User: Which surface does this minibinder cover on its target, an SRPBCC family protein?

Target: MPRVERKIEIDAARGNVFEILDDTHMGPKWNLAATEVNEISEGKFAVKSTVGDFTTIRTETIENEKISLKIEGGIFTSMGYILTPKGDKVEATIWGEFDDEKNEKLLLKAGEILLESLKRYAEFLEVGGNPEDFNKKQITVAP

Starting binder: SEFTSEDYDAMMEELRKVAKNLPSGTREEAAKRVVEKYPPKSSETYSFLLDVAIIFLFIFKLELQ

Here is the predicted structure of the unmutated complex.
Amino acid sequence: MPRVERKIEIDAARGNVFEILDDTHMGPKWNLAATEVNEISEGKFAVKSTVGDFTTIRTETIENEKISLKIEGGIFTSMGYILTPKGDKVEATIWGEFDDEKNEKLLLKAGEILLESLKRYAEFLEVGGNPEDFNKKQITVAP
Amino acid sequence: SEFTSEDYDAMMEELRKVAKNLPSGTREEAAKRVVEKYPPKSSETYSFLLDVAIIFLFIFKLELQ
């Protein structure tokens, strides 16, 4: 099974980053791809996205450490996040599995976009930002 | 100067039109042409927006199946 992996350092508490990832209803707030999520059943969500609709199924949760998903109808067939403490910061690792190895380069970019989206929101909240003031479409990437 | 949410929405709408009638050249080249119409100040923001545009053009086509 082809697989990609990317990493980013986030200047936020690991538990706070985990809470963002763990609450699937929060996805449209920070995730550039997600426009709407609706729970179908416990741990299973219908996701409307800018790149097509898909279903996510939570397959593993380790508090503050790991979230894994099976994906139906998307280019990834499974994906997840791993949070590793780095002092008072956290290293977020995204991984994704997919069928067609021709998509590897594209999906490496997708992973980087998802991590940057997560980082922007997590760091905004960490410095006391109000969720109501966050606009994911107002994009500025620091040097 | 500053990249706004209105710029984002306009950029994505143009990318949607391009995806339906992909012009000659590569999807990467088409993405560059669209993003350059909404130039951010920093190269870091430009690179990020370009990656978003590339992902959109490669994947959007699957929505029509």

Model: It covers a hydrophobic helical face formed by target Leu106, Ala110 and Ile113, with Lys109 alongside, plus loops around Leu32, Val51 and Ile75 and the tail from Lys137 to Pro143. The binder's third helix makes most of the contacts, with help from its first. All structures and binding changes here are computed, not measured.

User: Does the binder change Phe48→Gln/Leu62→Tyr strengthen its hold on the target?

Model: No, predicted binding gets far weaker. Binder Phe48, on the third helix, nestles among target Leu32, Ile113, Glu116, Ile139 and Val141, whereas glutamine keeps only Ile139. Binder Tyr62 meets target Ile75 more fully than leucine does, but that probably cannot offset removing the ring from a largely hydrophobic site.

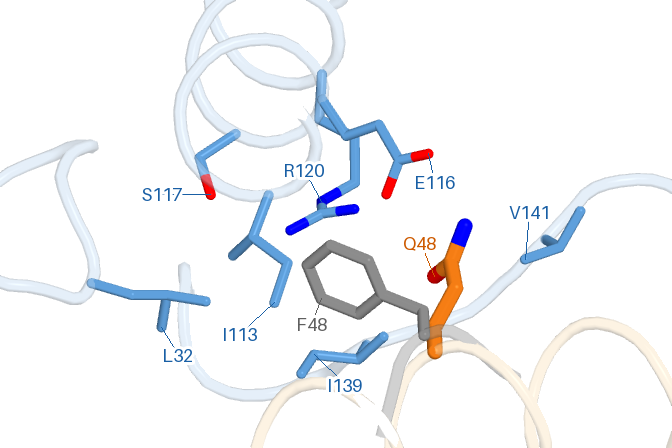
Phe48→Gln near target Leu32, Ile113 and Ile139, with the old side chain gray, the new one orange and target residues blue. Dashes in these pictures mark polar contacts in a single prediction; only those that persist from model to model count as bonds in the text.

User: Is Ser5→Ala/Ile54→Glu a stronger binder than the running best, or a weaker one?

Model: A stronger one in the predictions, so it becomes the running best. On the binder's third helix, Ile54 only grazes target Leu106, while glutamate rests against it and forms a salt bridge with Lys109. Binder position 5 touches target Lys137 either way. The new charge pair is a plausible reason, though neither replacement is tested alone.

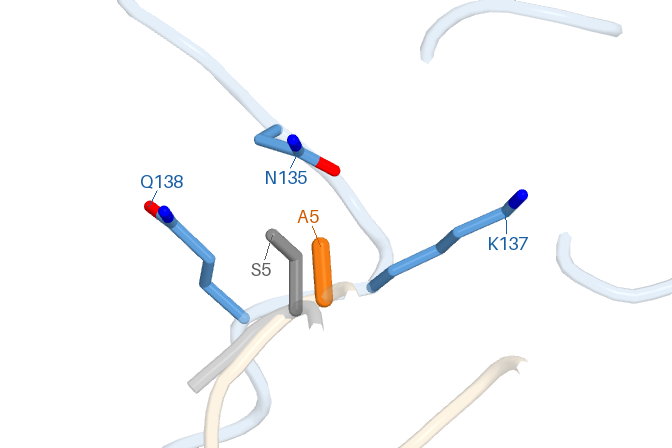
Ser5→Ala near target Asn135, Lys137 and Gln138.

User: How does Phe48→Asn/Asp51→Asn/Phe56→Met alter recognition of the target?

Model: Predicted recognition worsens greatly. Of the ring's target partners, binder Asn48 retains only Ile139. Binder Asn51 trades a salt bridge with target Lys109 for hydrogen bonds to Lys109 and Glu112, and position 56 still meets target Val51. Losing the binder's Phe48 is again a likely cause.

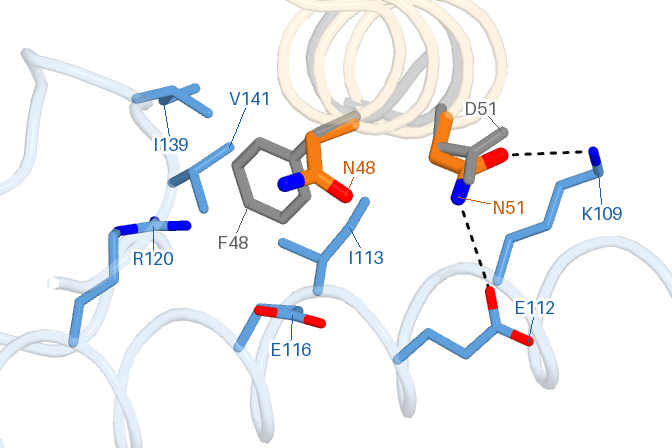
Phe48→Asn/Asp51→Asn near target Lys109, Glu112, Ile113 and Ile139.

User: Tag Glu28→Gln/Phe58→Gly as better, worse or a tie.

Model: Worse, as modelled. Binder Phe58 lies against target Asn103 and Leu106, while glycine scarcely reaches Leu106 and may also loosen the helix. On the binder's second helix, Gln28 gives up a faint contact with target Lys109.

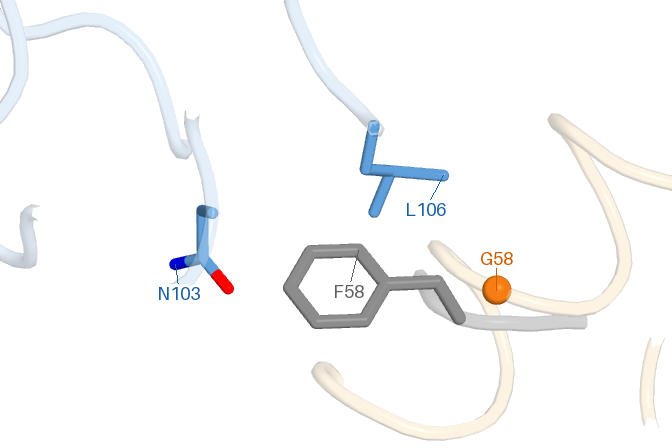
Phe58→Gly near target Asn103 and Leu106.

User: Should Ser24→Glu/Ile55→Val be avoided?

Model: No, it boosts predicted binding, and both replacements carry forward. Binder Val55 touches the same target residues as the larger isoleucine: Leu106, Lys109, Ala110 and Ile113. Position 24, in a binder loop, makes no lasting target contact before or after. The contacts do not explain this gain.

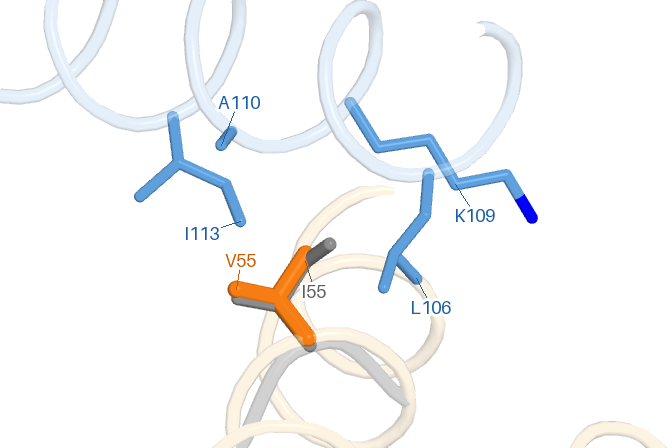
Ile55→Val near target Leu106, Lys109, Ala110 and Ile113.

User: Does Thr4→Ile/Phe58→Tyr tighten the binder's hold?

Model: No, computed binding gets much weaker. Binder Tyr58 keeps the contacts with target Asn103 and Leu106 and adds a hydrogen bond to Asn103, while binder position 4 only brushes the target's tail either way. Partly burying a hydroxyl can be costly, but the contacts show no clear cause.

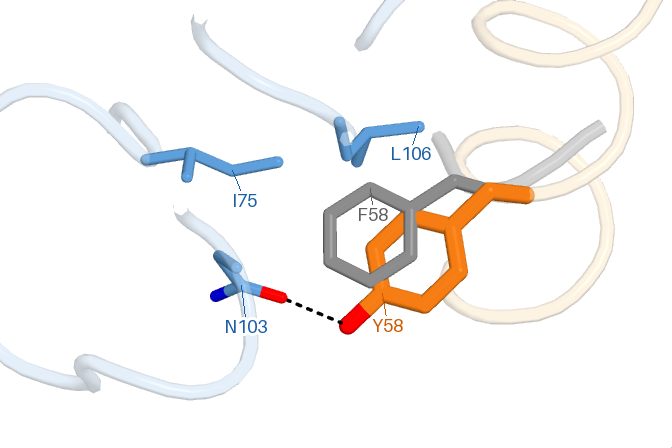
Phe58→Tyr near target Ile75, Asn103 and Leu106.

User: Which describes Phe3→Glu/Asp9→Gln: stronger than the running best, or weaker?

Model: Far weaker by prediction, and the variant cannot be placed reliably on the target. In the running best, binder Phe3 leans on target Ile139, and binder Asp9 forms a salt bridge with target Lys137. Removing both a hydrophobic ring and a complementary charge may release the target's tail.

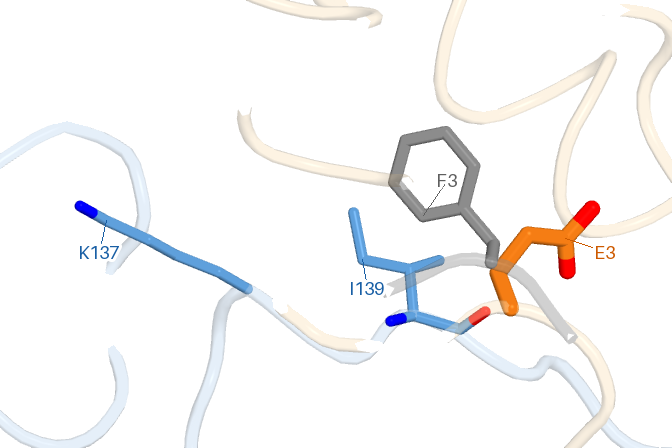
Phe3→Glu near target Lys137 and Ile139, with the variant laid onto the earlier design's pose.

User: What does Ala5→Leu/Arg27→Leu do to recognition?

Model: Modelled recognition worsens sharply. Binder Leu5 touches target Lys137 as alanine does, while Leu27, on the binder's second helix, loses arginine's contact with target Leu106. Other contacts appear elsewhere, so the size of the drop is unexplained.

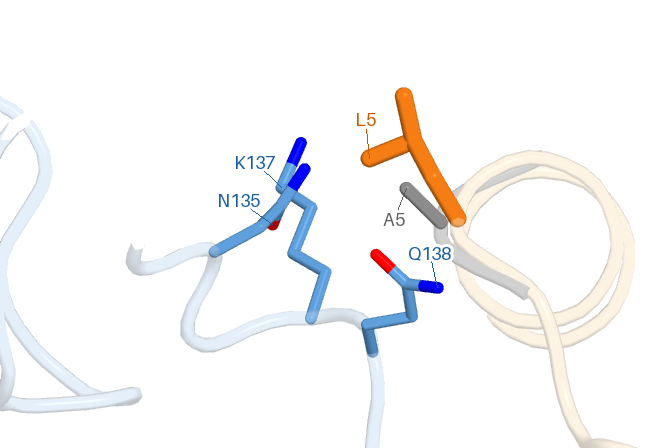
Ala5→Leu near target Asn135, Lys137 and Gln138.

User: Better, worse or a tie for Val55→Glu/Phe60→His?

Model: Worse, by a large predicted margin. Binder Glu55 gains a hydrogen bond to target Thr50 but brings a charge among Val51, Leu106, Ala110 and Ile113, a nonpolar setting that probably suits valine better. Binder His60 also loses phenylalanine's contact with target Val51.

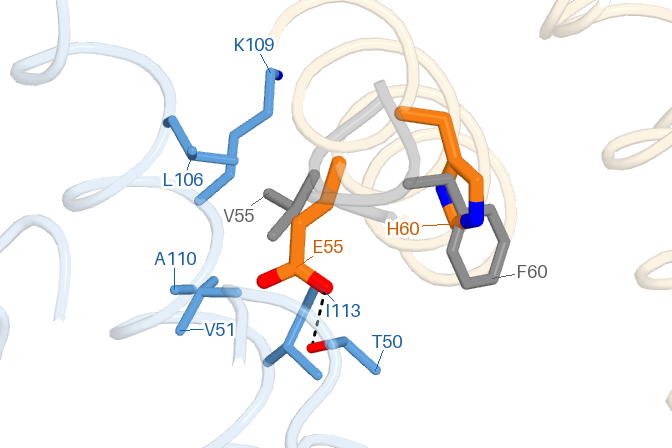
Val55→Glu/Phe60→His near target Thr50, Val51, Leu106 and Ile113.

User: Should Tyr8→Phe/Asp51→Tyr/Ile59→Arg be avoided?

Model: Not necessarily; it is predicted to be about neutral, and the running best stays. Binder Phe8 still meets target Leu32, Lys137 and Ile139 without the hydroxyl. Binder Tyr51 loses the salt bridge to target Lys109, but also removes a negative charge near Glu112. Binder Arg59 leaves target Ile75 and hydrogen bonds to the backbone of Asp53 and Gly73. Gains and losses may cancel.

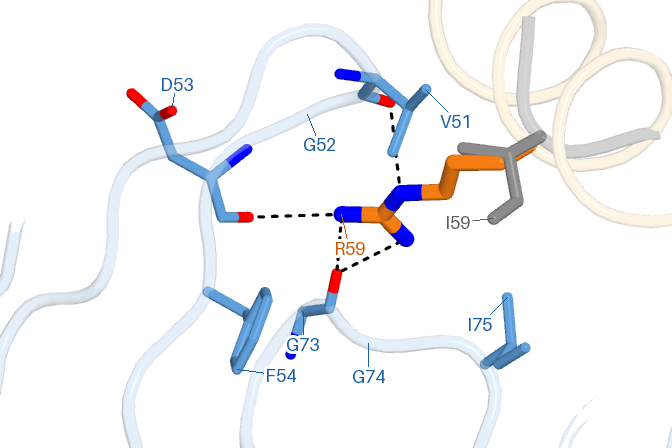
Ile59→Arg near target Val51, Asp53, Gly73 and Ile75.

User: Does Glu54→Leu/Phe60→Trp strengthen binding?

Model: No, binding is expected to weaken. Binder Leu54 cannot form glutamate's salt bridge with target Lys109, and the bulkier binder Trp60 no longer stays against target Val51. Either loss could matter.

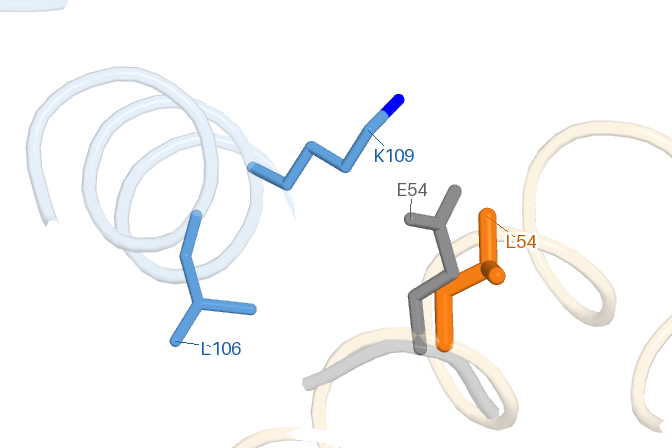
Glu54→Leu near target Leu106 and Lys109.

User: Is Val55→Pro/Phe56→Ile stronger or weaker than the running best?

Model: Much weaker, as computed. Binder Pro55 keeps target Lys109 but loses Leu106, Ala110 and Ile113, while binder position 56 makes only glancing contacts before and after. Proline lacks the backbone hydrogen that a helix uses for bonding, so it may also distort the third helix.

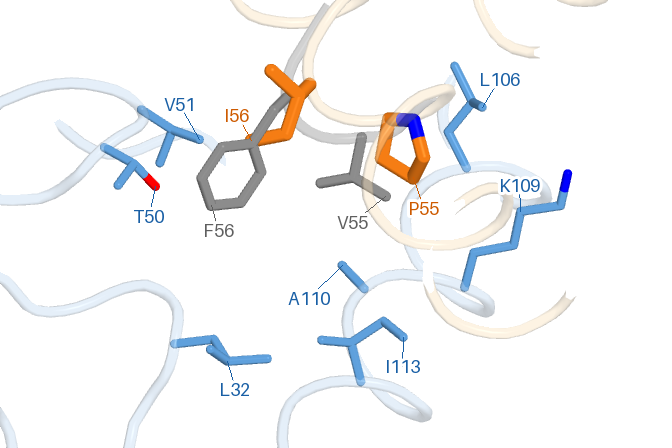
Val55→Pro/Phe56→Ile near target Thr50, Leu106, Lys109 and Ile113.

User: How does Glu44→Lys/Glu63→Gln affect recognition?

Model: Predicted recognition is essentially unchanged, and neither replacement is kept. Binder position 44 lies against target Val141 and Pro143 with either charge. At binder position 63, a hydrogen bond shifts from the target's Gly52 backbone to that of Val51. These partners are uncharged, which may explain the tolerance.

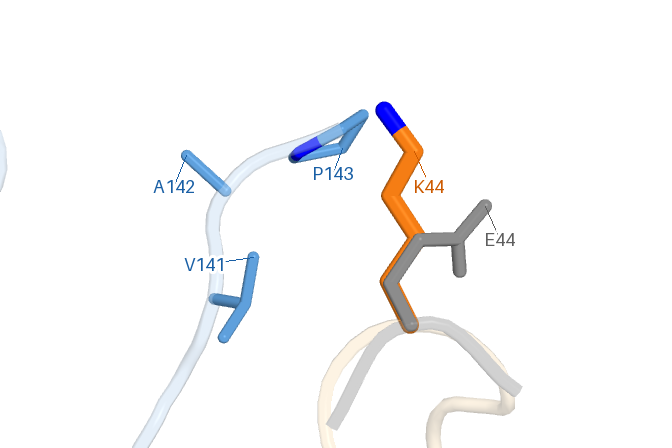
Glu44→Lys near target Val141, Ala142 and Pro143.

User: Tag Tyr8→Arg/Val52→Ala/Val55→Ile as better, worse or a tie.

Model: Far worse in the predictions, with no dependable bound arrangement. In the running best, binder Tyr8 sits against target Leu32, Lys137 and Ile139, and binder Val52 against target Ile113. The starting binder already accommodates Ile55, so the added charge at position 8 and the smaller side chain at 52 are likelier causes.

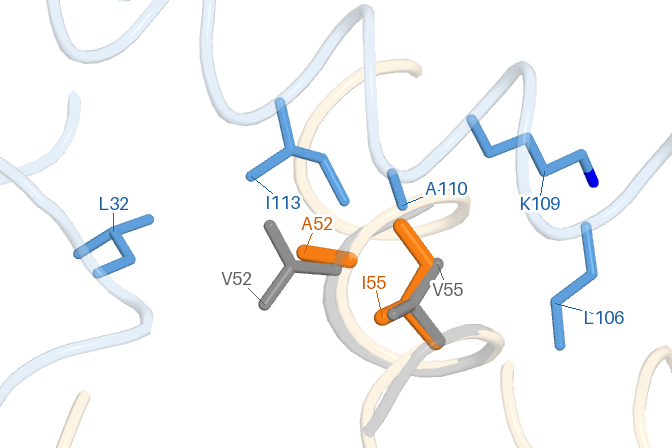
Val52→Ala/Val55→Ile near target Leu32, Leu106 and Ile113, with the variant laid onto the earlier design's pose.

User: Is Arg16→Lys/Phe60→Leu/Glu63→Lys something to avoid?

Model: No, it improves predicted binding and becomes the running best. Where binder Glu63 hydrogen bonds to the backbone of target Gly52, lysine rests on that glycine and bonds to the backbone of Asp53 and Gly73, whose carbonyl oxygens plausibly suit its amino group. Binder Leu60 keeps target Val51, and binder Lys16 touches target Thr50 without arginine's backbone hydrogen bond. The credit cannot be divided among the three.

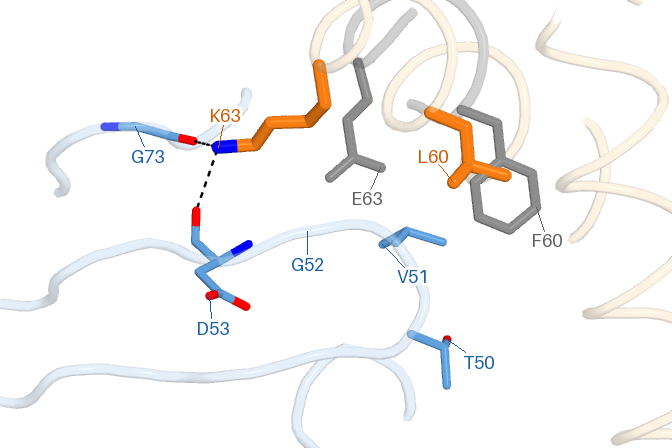
Phe60→Leu/Glu63→Lys near target Val51, Gly52, Asp53 and Gly73.

User: Does Phe3→Leu/Asp51→Leu give a firmer hold?

Model: No, modelled binding gets weaker. Binder Leu3 still touches target Ile139, and binder Leu51 stays against target Lys109 and Ile113 without the salt bridge. The Tyr51 variant lacks that bridge too and ties, so its loss may not be the whole story; the smaller side chain at position 3 could contribute.

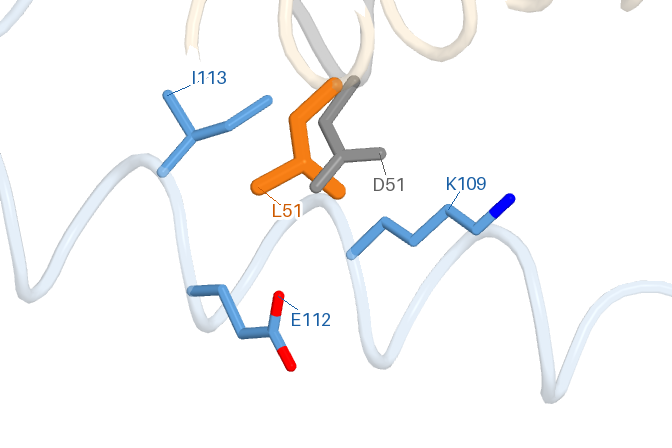
Asp51→Leu near target Lys109, Glu112 and Ile113.

User: Is Glu44→Lys/Phe58→Thr a stronger binder or a weaker one?

Model: A weaker one, by prediction. Binder Thr58 keeps target Leu106 but loses Ile75 and Asn103, while binder Lys44 keeps target Val141 and Pro143 but loses Ala142. Since Glu44→Lys appears in an earlier neutral round, the missing ring is the likelier cause.

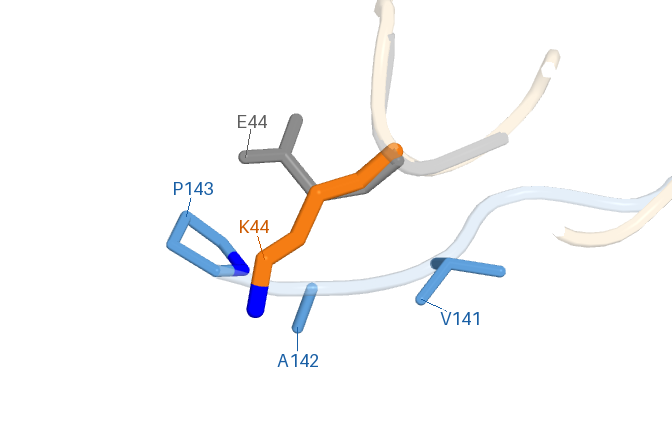
Glu44→Lys near target Val141, Ala142 and Pro143.

User: Which design is best overall?

Model: The one carrying Ser5→Ala/Arg16→Lys/Ser24→Glu/Ile54→Glu/Ile55→Val/Phe60→Leu/Glu63→Lys. It is predicted to bind far better than the start, with a confidently modelled interface.

Final binder: SEFTAEDYDAMMEELKKVAKNLPEGTREEAAKRVVEKYPPKSSETYSFLLDVAEVFLFILKLKLQ

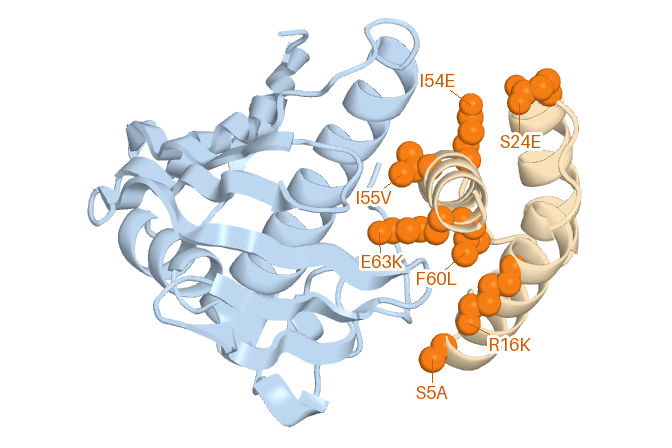
The whole final complex, with the target pale blue, the binder pale orange and side chains that differ from the start as orange spheres.

User: What does this target want from a binder?

Model: The predictions favor a hydrophobic face on the binder's third helix, though every round combines replacements, so individual roles are inferred. Binder Phe48 spans the target's helix and tail, a small nonpolar Val55 fits against target Ala110 and Ile113, and binder Phe58 covers target Ile75 and Leu106. Binder Val52 and Leu60 extend that face, while Phe3, an aromatic ring at position 8 and Asp9 engage the target's tail.

Around the edges, the predictions favor binder Glu54 beside target Lys109, and binder Lys63 reaching the target backbone at Asp53 and Gly73. They disfavor variants with polar amides at binder position 48, glutamate or proline at 55, glycine, threonine or tyrosine at 58, histidine or tryptophan at 60, or charged residues in place of the rings at 3 and 8.